# A helical minibinder on a Deinococcus response regulator

The binder covers a surface of helices and loops on a Deinococcus response regulator, where aliphatic and aromatic side chains lie beside acidic and other polar groups. The target sequence may represent one domain of the protein.

Target sequence: MGVPLRLLAIDDNPVDLELTELVFQQLHVPVQVSTFESGEDALLALRAPHAALPDVILLDLNMPRMPGLEVLRTLKADPALRHIPVVILSTSRHPTDVEQAYALQASGYLQKQVSFPDFEQQASAFATYWLAQLQPHSPPSWQQPRWDV

Starting binder, 69 residues: PSAIDRYQELQERLLELFRSGDGDPEEFKALLSEFADIAKGSSDEEREYLGYDFNSARALFEAFLARQQ

Here is the predicted structure of the unmutated complex.
């Protein structure tokens, strides 16, 4: 068996987190999902002694208490965490939001899907791409194409 | 109570129903109707957030129905 992809999902909507856990479970792919309802709790966990760092973070931008761009900025300012790819998940693909996310060094930007079947397809493509990045011959993250949908 | 607080309560009820594994589809539909009613009484800013959250609740219902197959 290959090493599972460690996915950390940050979203203040608990229904979205449930859907995220469910979809990767149903795909029968080797993805381990951890979830947090706030950026603050996620950062606390990531900075804990001996924390097992995720391979990729899926970050919702639309969090009213601590905006997702603030979480992204904080992650990329931390020398211990900034290497972790962050993929933004948002209801909007407004050009300004997309530009800000990539200026803060997001690795991808996904639009939230409105139906479960569409979300399954998006999750399948996500898992396929990020699992491939775990291979020994995968290119370094700085050479990877931007993950746009 | 604010529209956001009531909405969060409904999200908790939806999750409880979904996680029970044997929930009644008609109860789920009633909760979705309550989501829609809250959105109708909300400000434009609140409706933007609640509109997306309604899509998430509907997606959870689709997953609930698929699981019962």
């Amino acid at each position: 068996m290959g090493v599972p992809l460690r996915l950390l999902a940050i979203d203040d909507n608990p229904v979205d987190l449930e859907l995220t856990e469910l979809v990767f479970q149903q795909l029968h792919v080797p993805v381990q999902v951890s979830t947090f309802e706030s950026g603050e709790d996620a950062l606390l966990a990531l900075r804990a002694p001996h924390a097992a760092l995720p391979d990729v973070i899926l970050l919702d931008l639309n969090m009213p208490r601590m905006p997702g761009l603030e979480v992204l900025r904080t992650l990329k300012a931390d020398p211990a965490l900034r290497h972790i790819p962050v993929v933004i998940l948002s209801t909007s693909r407004h050009p300004t939001d997309v530009e800000q996310a990539y200026a803060l060094q997001a690795s991808g930007y996904l639009q939230k899907q409105v139906s479960f079947p569409d979300f399954e397809q998006q999750a399948s493509a996500f898992a396929t791409y990020w699992l491939a990045q775990l291979q020994p011959h995968s290119p370094p993250s700085w050479q990877q194409p931007r993950w746009d949908v | 109570p604010s529209a956001i607080d009531r909405y969060q309560e409904l999200q908790e009820r939806l999750l409880e129903l979904f996680r029970s594994g044997d929930g009644d589809p008609e109860e789920f539909k009633a909760l979705l109707s309550e989501f829609a009613d809250i959105a109708k009484g909300s400000s434009d800013e609140e409706r933007e957030y609640l509109g997306y959250d309604f899509n998430s609740a509907r997606a959870l219902f689709e997953a609930f129905l698929a699981r019962q197959q």

Binder helix 1 meets the target from Asn13 to Leu22, while helix 3 spans target Asn13, Val15, Asp16, Leu19, Thr91, Val114 and Phe116. All structures and binding effects described here are computed, not measured. Each step makes substitutions in the binder and is compared with the working design, the best so far.

## Step 1: F18K

Binder Phe18, in helix 1, rests against target Glu18 and Leu22. Its replacement by lysine is strongly disfavored by the calculation, and no reliable bound arrangement emerges. Although lysine could pair with glutamate, the ring's broad nonpolar face probably matters more.

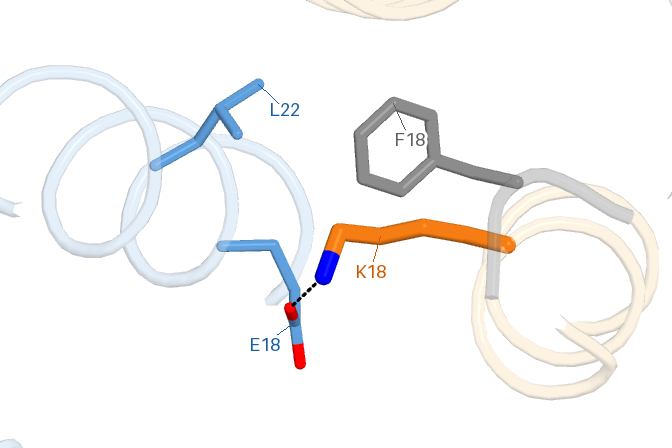
F18K is shown beside target Glu18 and Leu22, with the old side chain gray, the new one orange and target residues blue. Here and below, any dashes link polar atoms that lie close in one sampled model; only those that persist from model to model count as bonds in the text.

## Step 2: Q8R

Binder Gln8, also in helix 1, has no persistent target contact. With arginine, the modelled interaction is essentially unchanged. The longer side chain finds no lasting partner here, and glutamine stays.

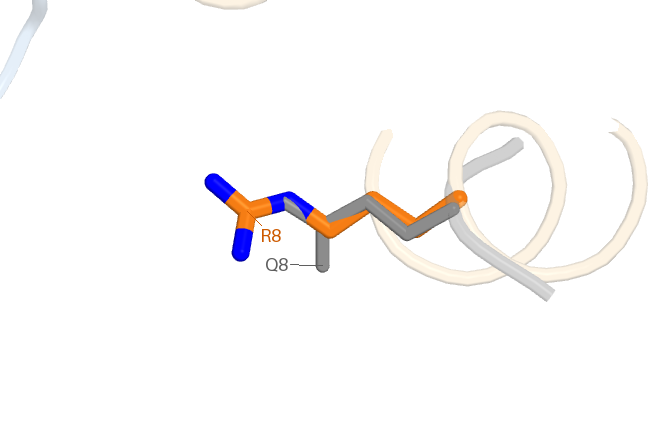
Q8R is shown, with no target residue close enough to draw.

## Step 3: A59E, L60V and A63Y

In binder helix 3, Ala59 touches target Leu19 and Phe116, Leu60 touches Val15 and Leu19, and Ala63 touches Phe116. The triple variant is much less likely to bind, by the model, and has no dependable placement. Added charge, shorter reach and extra bulk could each disturb this hydrophobic patch.

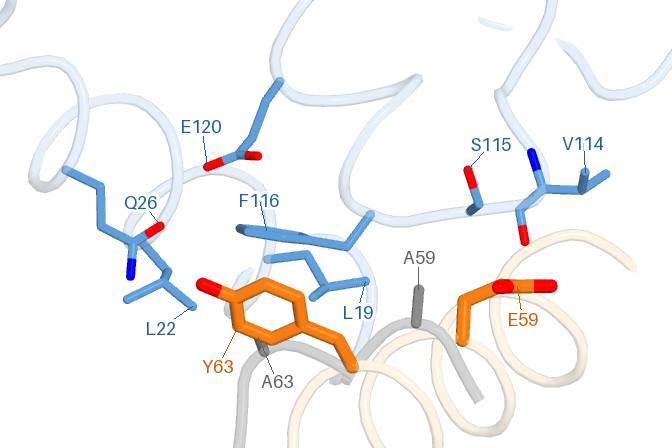
A59E and A63Y are overlaid on the earlier pose, near target Leu19, Leu22 and Phe116.

## Step 4: Y52D

Binder Tyr52, in helix 3, lies against target Thr91. The aspartate variant is expected to be a stronger binder and becomes the working design. Asp52 keeps that contact and adds a hydrogen bond to Thr91, suggesting that a short acceptor suits this polar loop.

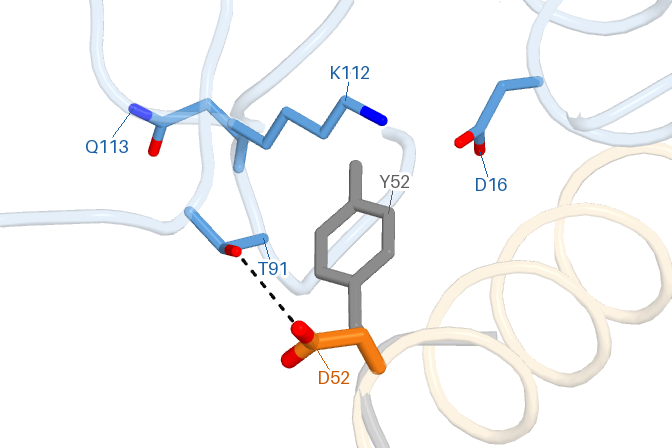
Y52D is shown with target Asp16, Thr91, Lys112 and Gln113.

## Step 5: A63F

Binder Ala63 sits against target Phe116. With phenylalanine, the modelled interaction gets weaker, so alanine remains. The ring reaches target Leu22 as well as Phe116, but binder Arg19 loses its packing against target Glu18. The bulk may shift the binder off its seat.

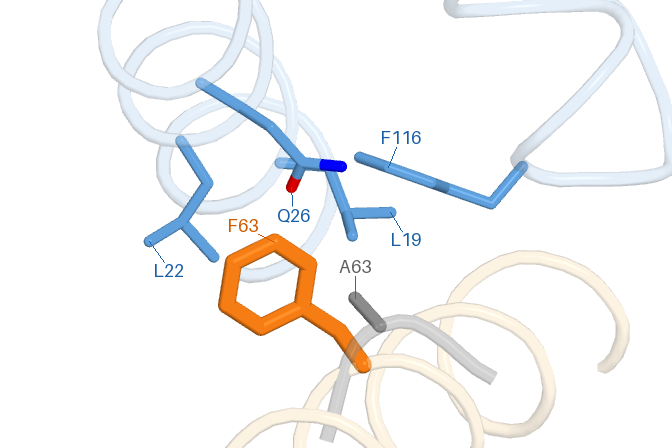
A63F is shown among target Leu19, Leu22, Gln26 and Phe116.

## Step 6: A59E

Binder Ala59 now only grazes target Leu19, Val114 and Phe116. Glutamate alone is heavily disfavored by the calculation, leaving no credible complex. A carboxylate is probably costly to bury here, which could by itself account for step 3.

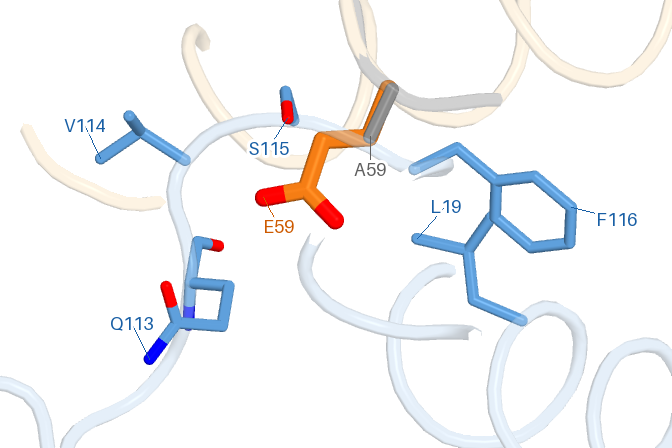
A59E is shown near target Leu19, Val114 and Phe116.

## Step 7: Q8R, D53Q and A59K

Binder Gln8 has no stable partner, Asp53 in helix 3 hydrogen-bonds to target Asn13, and Ala59 makes only its light contacts. Together the substitutions give a much stronger modelled interaction, and all are carried forward.

Lys59 lies against target Leu19, Ser115, Phe116 and Phe119 and hydrogen-bonds to the Gln113 backbone. Gln53 both bonds to and packs against target Asn13, which also gains a hydrogen bond from binder Ser56. Arg8 remains unengaged. Lysine plausibly fits because its hydrocarbon stem covers nonpolar surface while its amine donates a bond that glutamate cannot, though its contribution is not isolated.

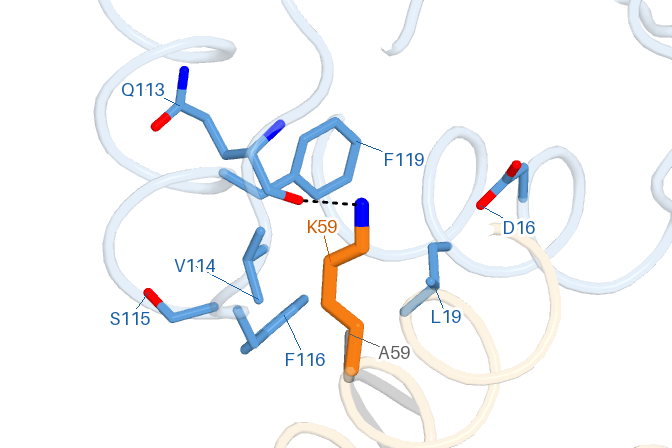
A59K is shown with target Asp16, Leu19, Gln113, Phe116 and Phe119.

## Step 8: A66I

Binder Ala66, late in helix 3, makes no steady contact. The isoleucine variant is about as likely to bind, by the model, and is not kept. It reaches target Phe116, but this peripheral packing apparently adds little.

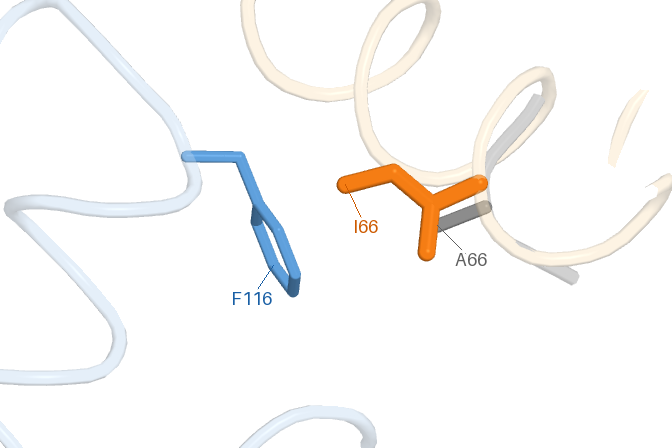
A66I is shown beside target Phe116.

## Step 9: R13E

Binder Arg13, in helix 1, does not engage the target. The calculation is indifferent to reversing its charge, and arginine stays. Glutamate is equally unengaged, while a contact between binder Gln11 and target Pro14 returns without evident benefit.

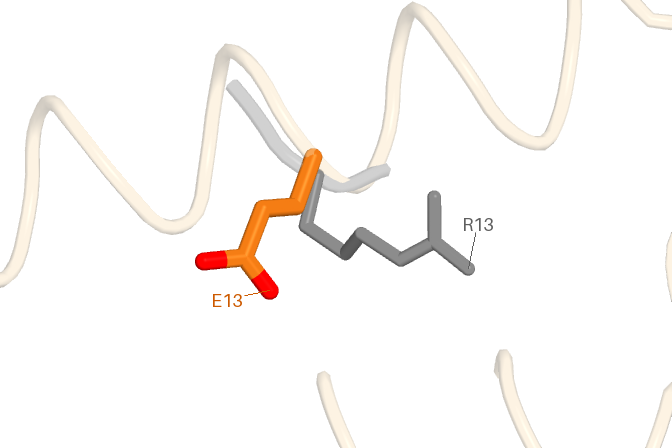
R13E is shown, with no target residue in drawing range.

## Step 10: D5E, D22E and N55K

Binder Asp5 in helix 1 and Asp22 in a loop lack target partners, and Asn55 in helix 3 brushes target Val114. Predicted binding holds level, so none of the substitutions is adopted. The glutamates find no partners and Lys55 likewise only brushes Val114, although the Gln11 contact with target Pro14 appears again.

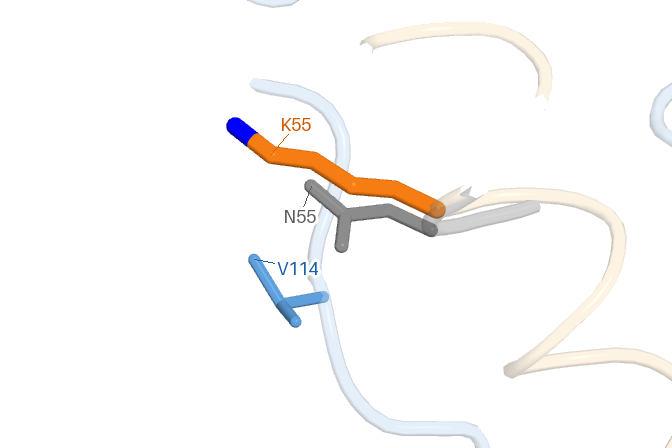
N55K is shown next to target Val114.

## Step 11: R47K

Binder Arg47, in helix 3, has no lasting target contact. Lysine is expected to bind about equally well, and the working design stands. The exchange preserves charge and makes no contact itself, while Gln11 again meets target Pro14.

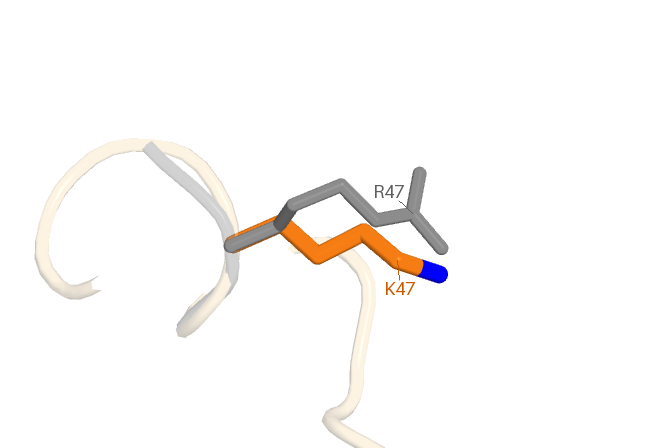
R47K is shown, with no target residue near enough to draw.

## Step 12: R6Q, Y7M and A57S

Binder Arg6 and Tyr7, in helix 1, have no steady contacts, and Ala57 in helix 3 skims target Val15. This combination is favored by the calculation and becomes the working design. Gln6 and Met7 stay unengaged, and Ser57 still skims Val15. Binder Gln11 packs against target Pro14, but it also did so in neutral steps, so the contacts leave the gain unexplained.

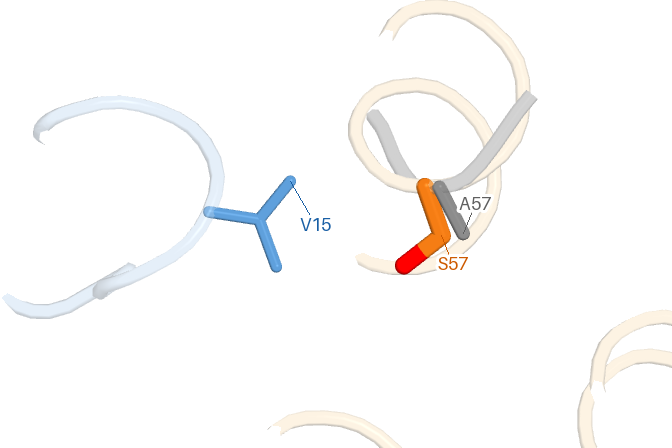
A57S is shown beside target Val15.

## Step 13: E27K, K29E and F54R

Binder Glu27 and Lys29 in helix 2 and Phe54 in helix 3 make no regular contact with the target. The variant is expected to be a weaker binder and is set aside. The new residues are unengaged too, so contacts offer no explanation. Losing Phe54 might unsettle the binder's own fold.

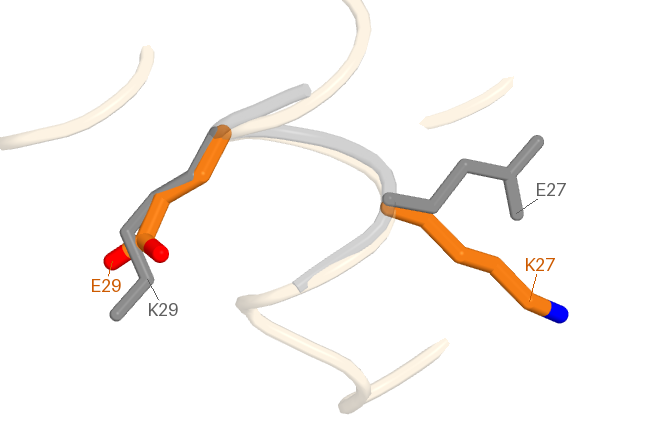
E27K and K29E are shown, with no target residue close enough to draw.

## Step 14: D5E, D37E and L65Q

Binder Asp5, Asp37 and Leu65, one in each helix, all lack persistent target contacts. The modelled interaction stays much the same, and the substitutions are dropped. Their side chains also find no partners, consistent with the neutral result.

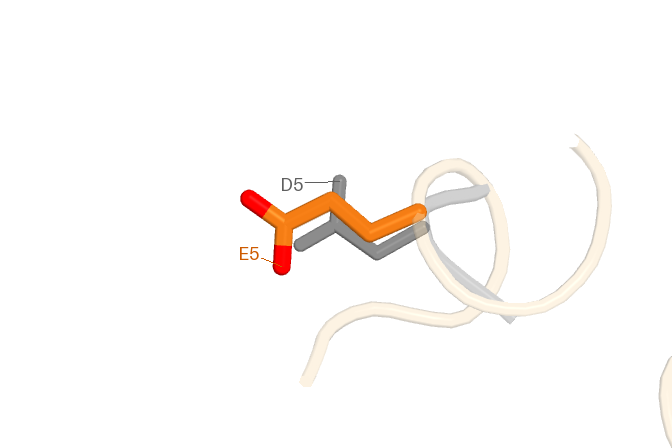
D5E is shown, with no target residue in drawing range.

## Step 15: Y49N

Binder Tyr49, in helix 3, hydrogen-bonds to target Asp12. Asparagine makes the design less likely to bind, by the model, so tyrosine is retained. The bond disappears, as does the packing of binder Gln11 against target Pro14 and of binder Gln53 against target Asn13. Asparagine is probably too short to reach this loop.

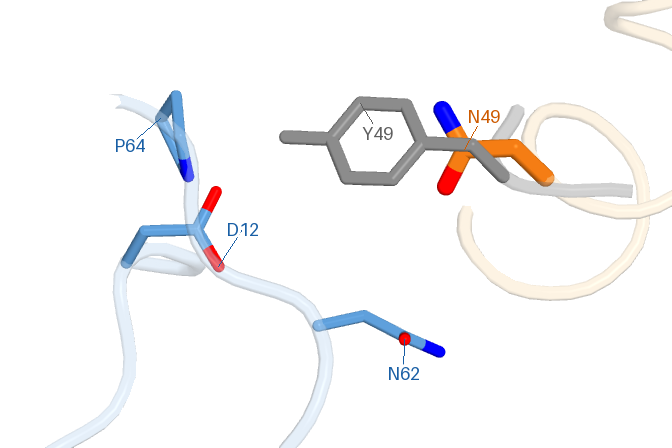
Y49N is shown with target Asp12, Asn62 and Pro64.

## Step 16: L15W, L60Y and E62Y

Binder Leu15 covers target Pro14, Val15 and Glu18, and Leu60 covers Val15 and Leu19. Binder Glu62 lies against target Ser115 and Phe116 and hydrogen-bonds to the latter's backbone. The calculation strongly disfavors the aromatic trio and yields no trustworthy pose. Crowding is a likely cause, as is loss of the backbone bond, but no single substitution can be blamed.

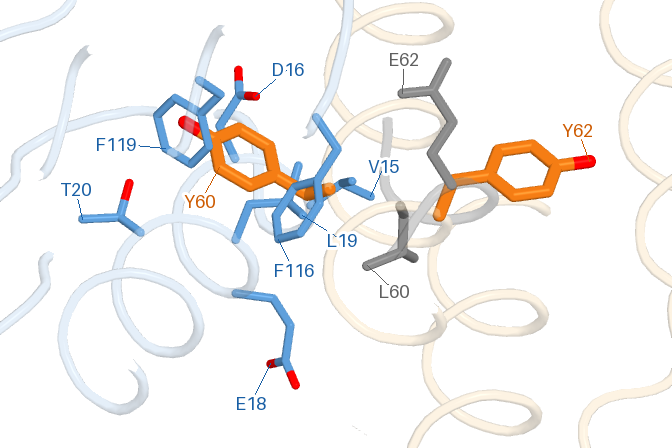
E62Y and L60Y are overlaid on the earlier pose, near target Val15, Leu19, Phe116 and Phe119.

## Step 17: R19F, N55D and L60F

Binder Arg19 packs against and forms a salt bridge with target Glu18, Asn55 brushes target Val114, and Leu60 contacts target Val15 and Leu19. A far weaker binder is expected from these substitutions, and its placement is uncertain. Phe19 cannot form the salt bridge, Asp55 adds negative charge, and Phe60 may fit poorly. Any of these could contribute.

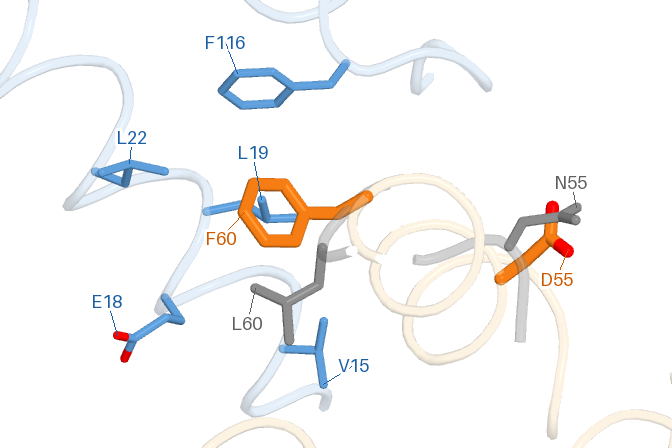
L60F and N55D are overlaid on the earlier pose, near target Val15, Leu19 and Phe116.

## Step 18: D52Y, Q53V and A63F

Binder Asp52 hydrogen-bonds to target Thr91, Gln53 packs against target Asn13, and Ala63 meets target Phe116. The modelled interaction gets much weaker, and the variant is discarded.

Tyr52 hydrogen-bonds to target Asp11, Asn13, Asp16 and Lys112, and Phe63 reaches target Leu22, Gln26 and Phe116. However, Val53 scarcely meets Asn13, and binder Gln11 and Arg19 lose their packing against target Pro14 and Glu18. As steps 4 and 5 also suggest, large rings at these positions may make local contacts at the expense of overall fit.

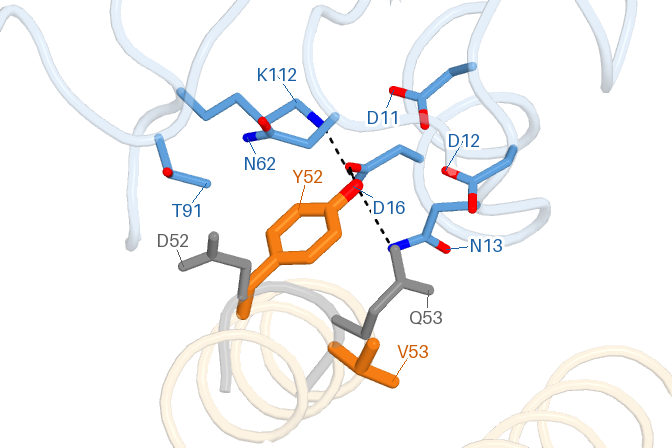
D52Y and Q53V are shown with target Asp11, Asn13, Asp16, Thr91 and Lys112.

## The resulting design

The best design comes from step 12 and carries R6Q, Y7M, Q8R, Y52D, D53Q, A57S and A59K. It is expected to be a much stronger binder than the start, and its interface is confidently predicted. In this model, binder Arg8 and Lys59 also form salt bridges with target Asp12 and Asp16, respectively.

Final binder: PSAIDQMRELQERLLELFRSGDGDPEEFKALLSEFADIAKGSSDEEREYLGDQFNSSRKLFEAFLARQQ

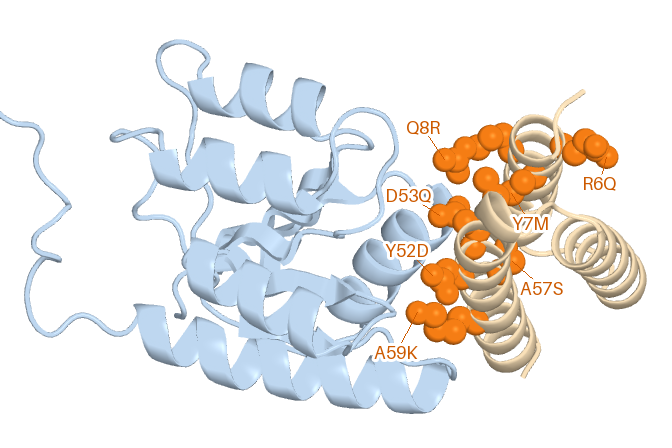
The final complex shows the target in pale blue, the binder in pale orange and the side chains that differ from the start as orange spheres.

## What this target wants

The predictions favor a close-fitting nonpolar center: binder Leu15 and Leu60 over target Val15, an aromatic Phe18 against target Glu18, and a small Ala63 against target Phe116. The leucines were changed only in combinations, so their requirements are less certain. At binder position 59, the favored design has a long, positive side chain that crosses target Leu19 and Phe116 to reach Asp16 and the Gln113 backbone.

Around this center, the models favor polar groups of suitable reach. Binder Tyr49 serves target Asp12, a short Asp52 serves Thr91, Gln53 and Ser56 serve Asn13, Arg19 serves Glu18, and Glu62 serves the Phe116 backbone.

The calculations argue against lysine at binder position 18, a shortened side chain at 49, an acid at 59, and large rings at 52 or 63. Additional contacts alone do not ensure stronger predicted binding, and substitutions away from the interface, though often neutral, can shift it either way.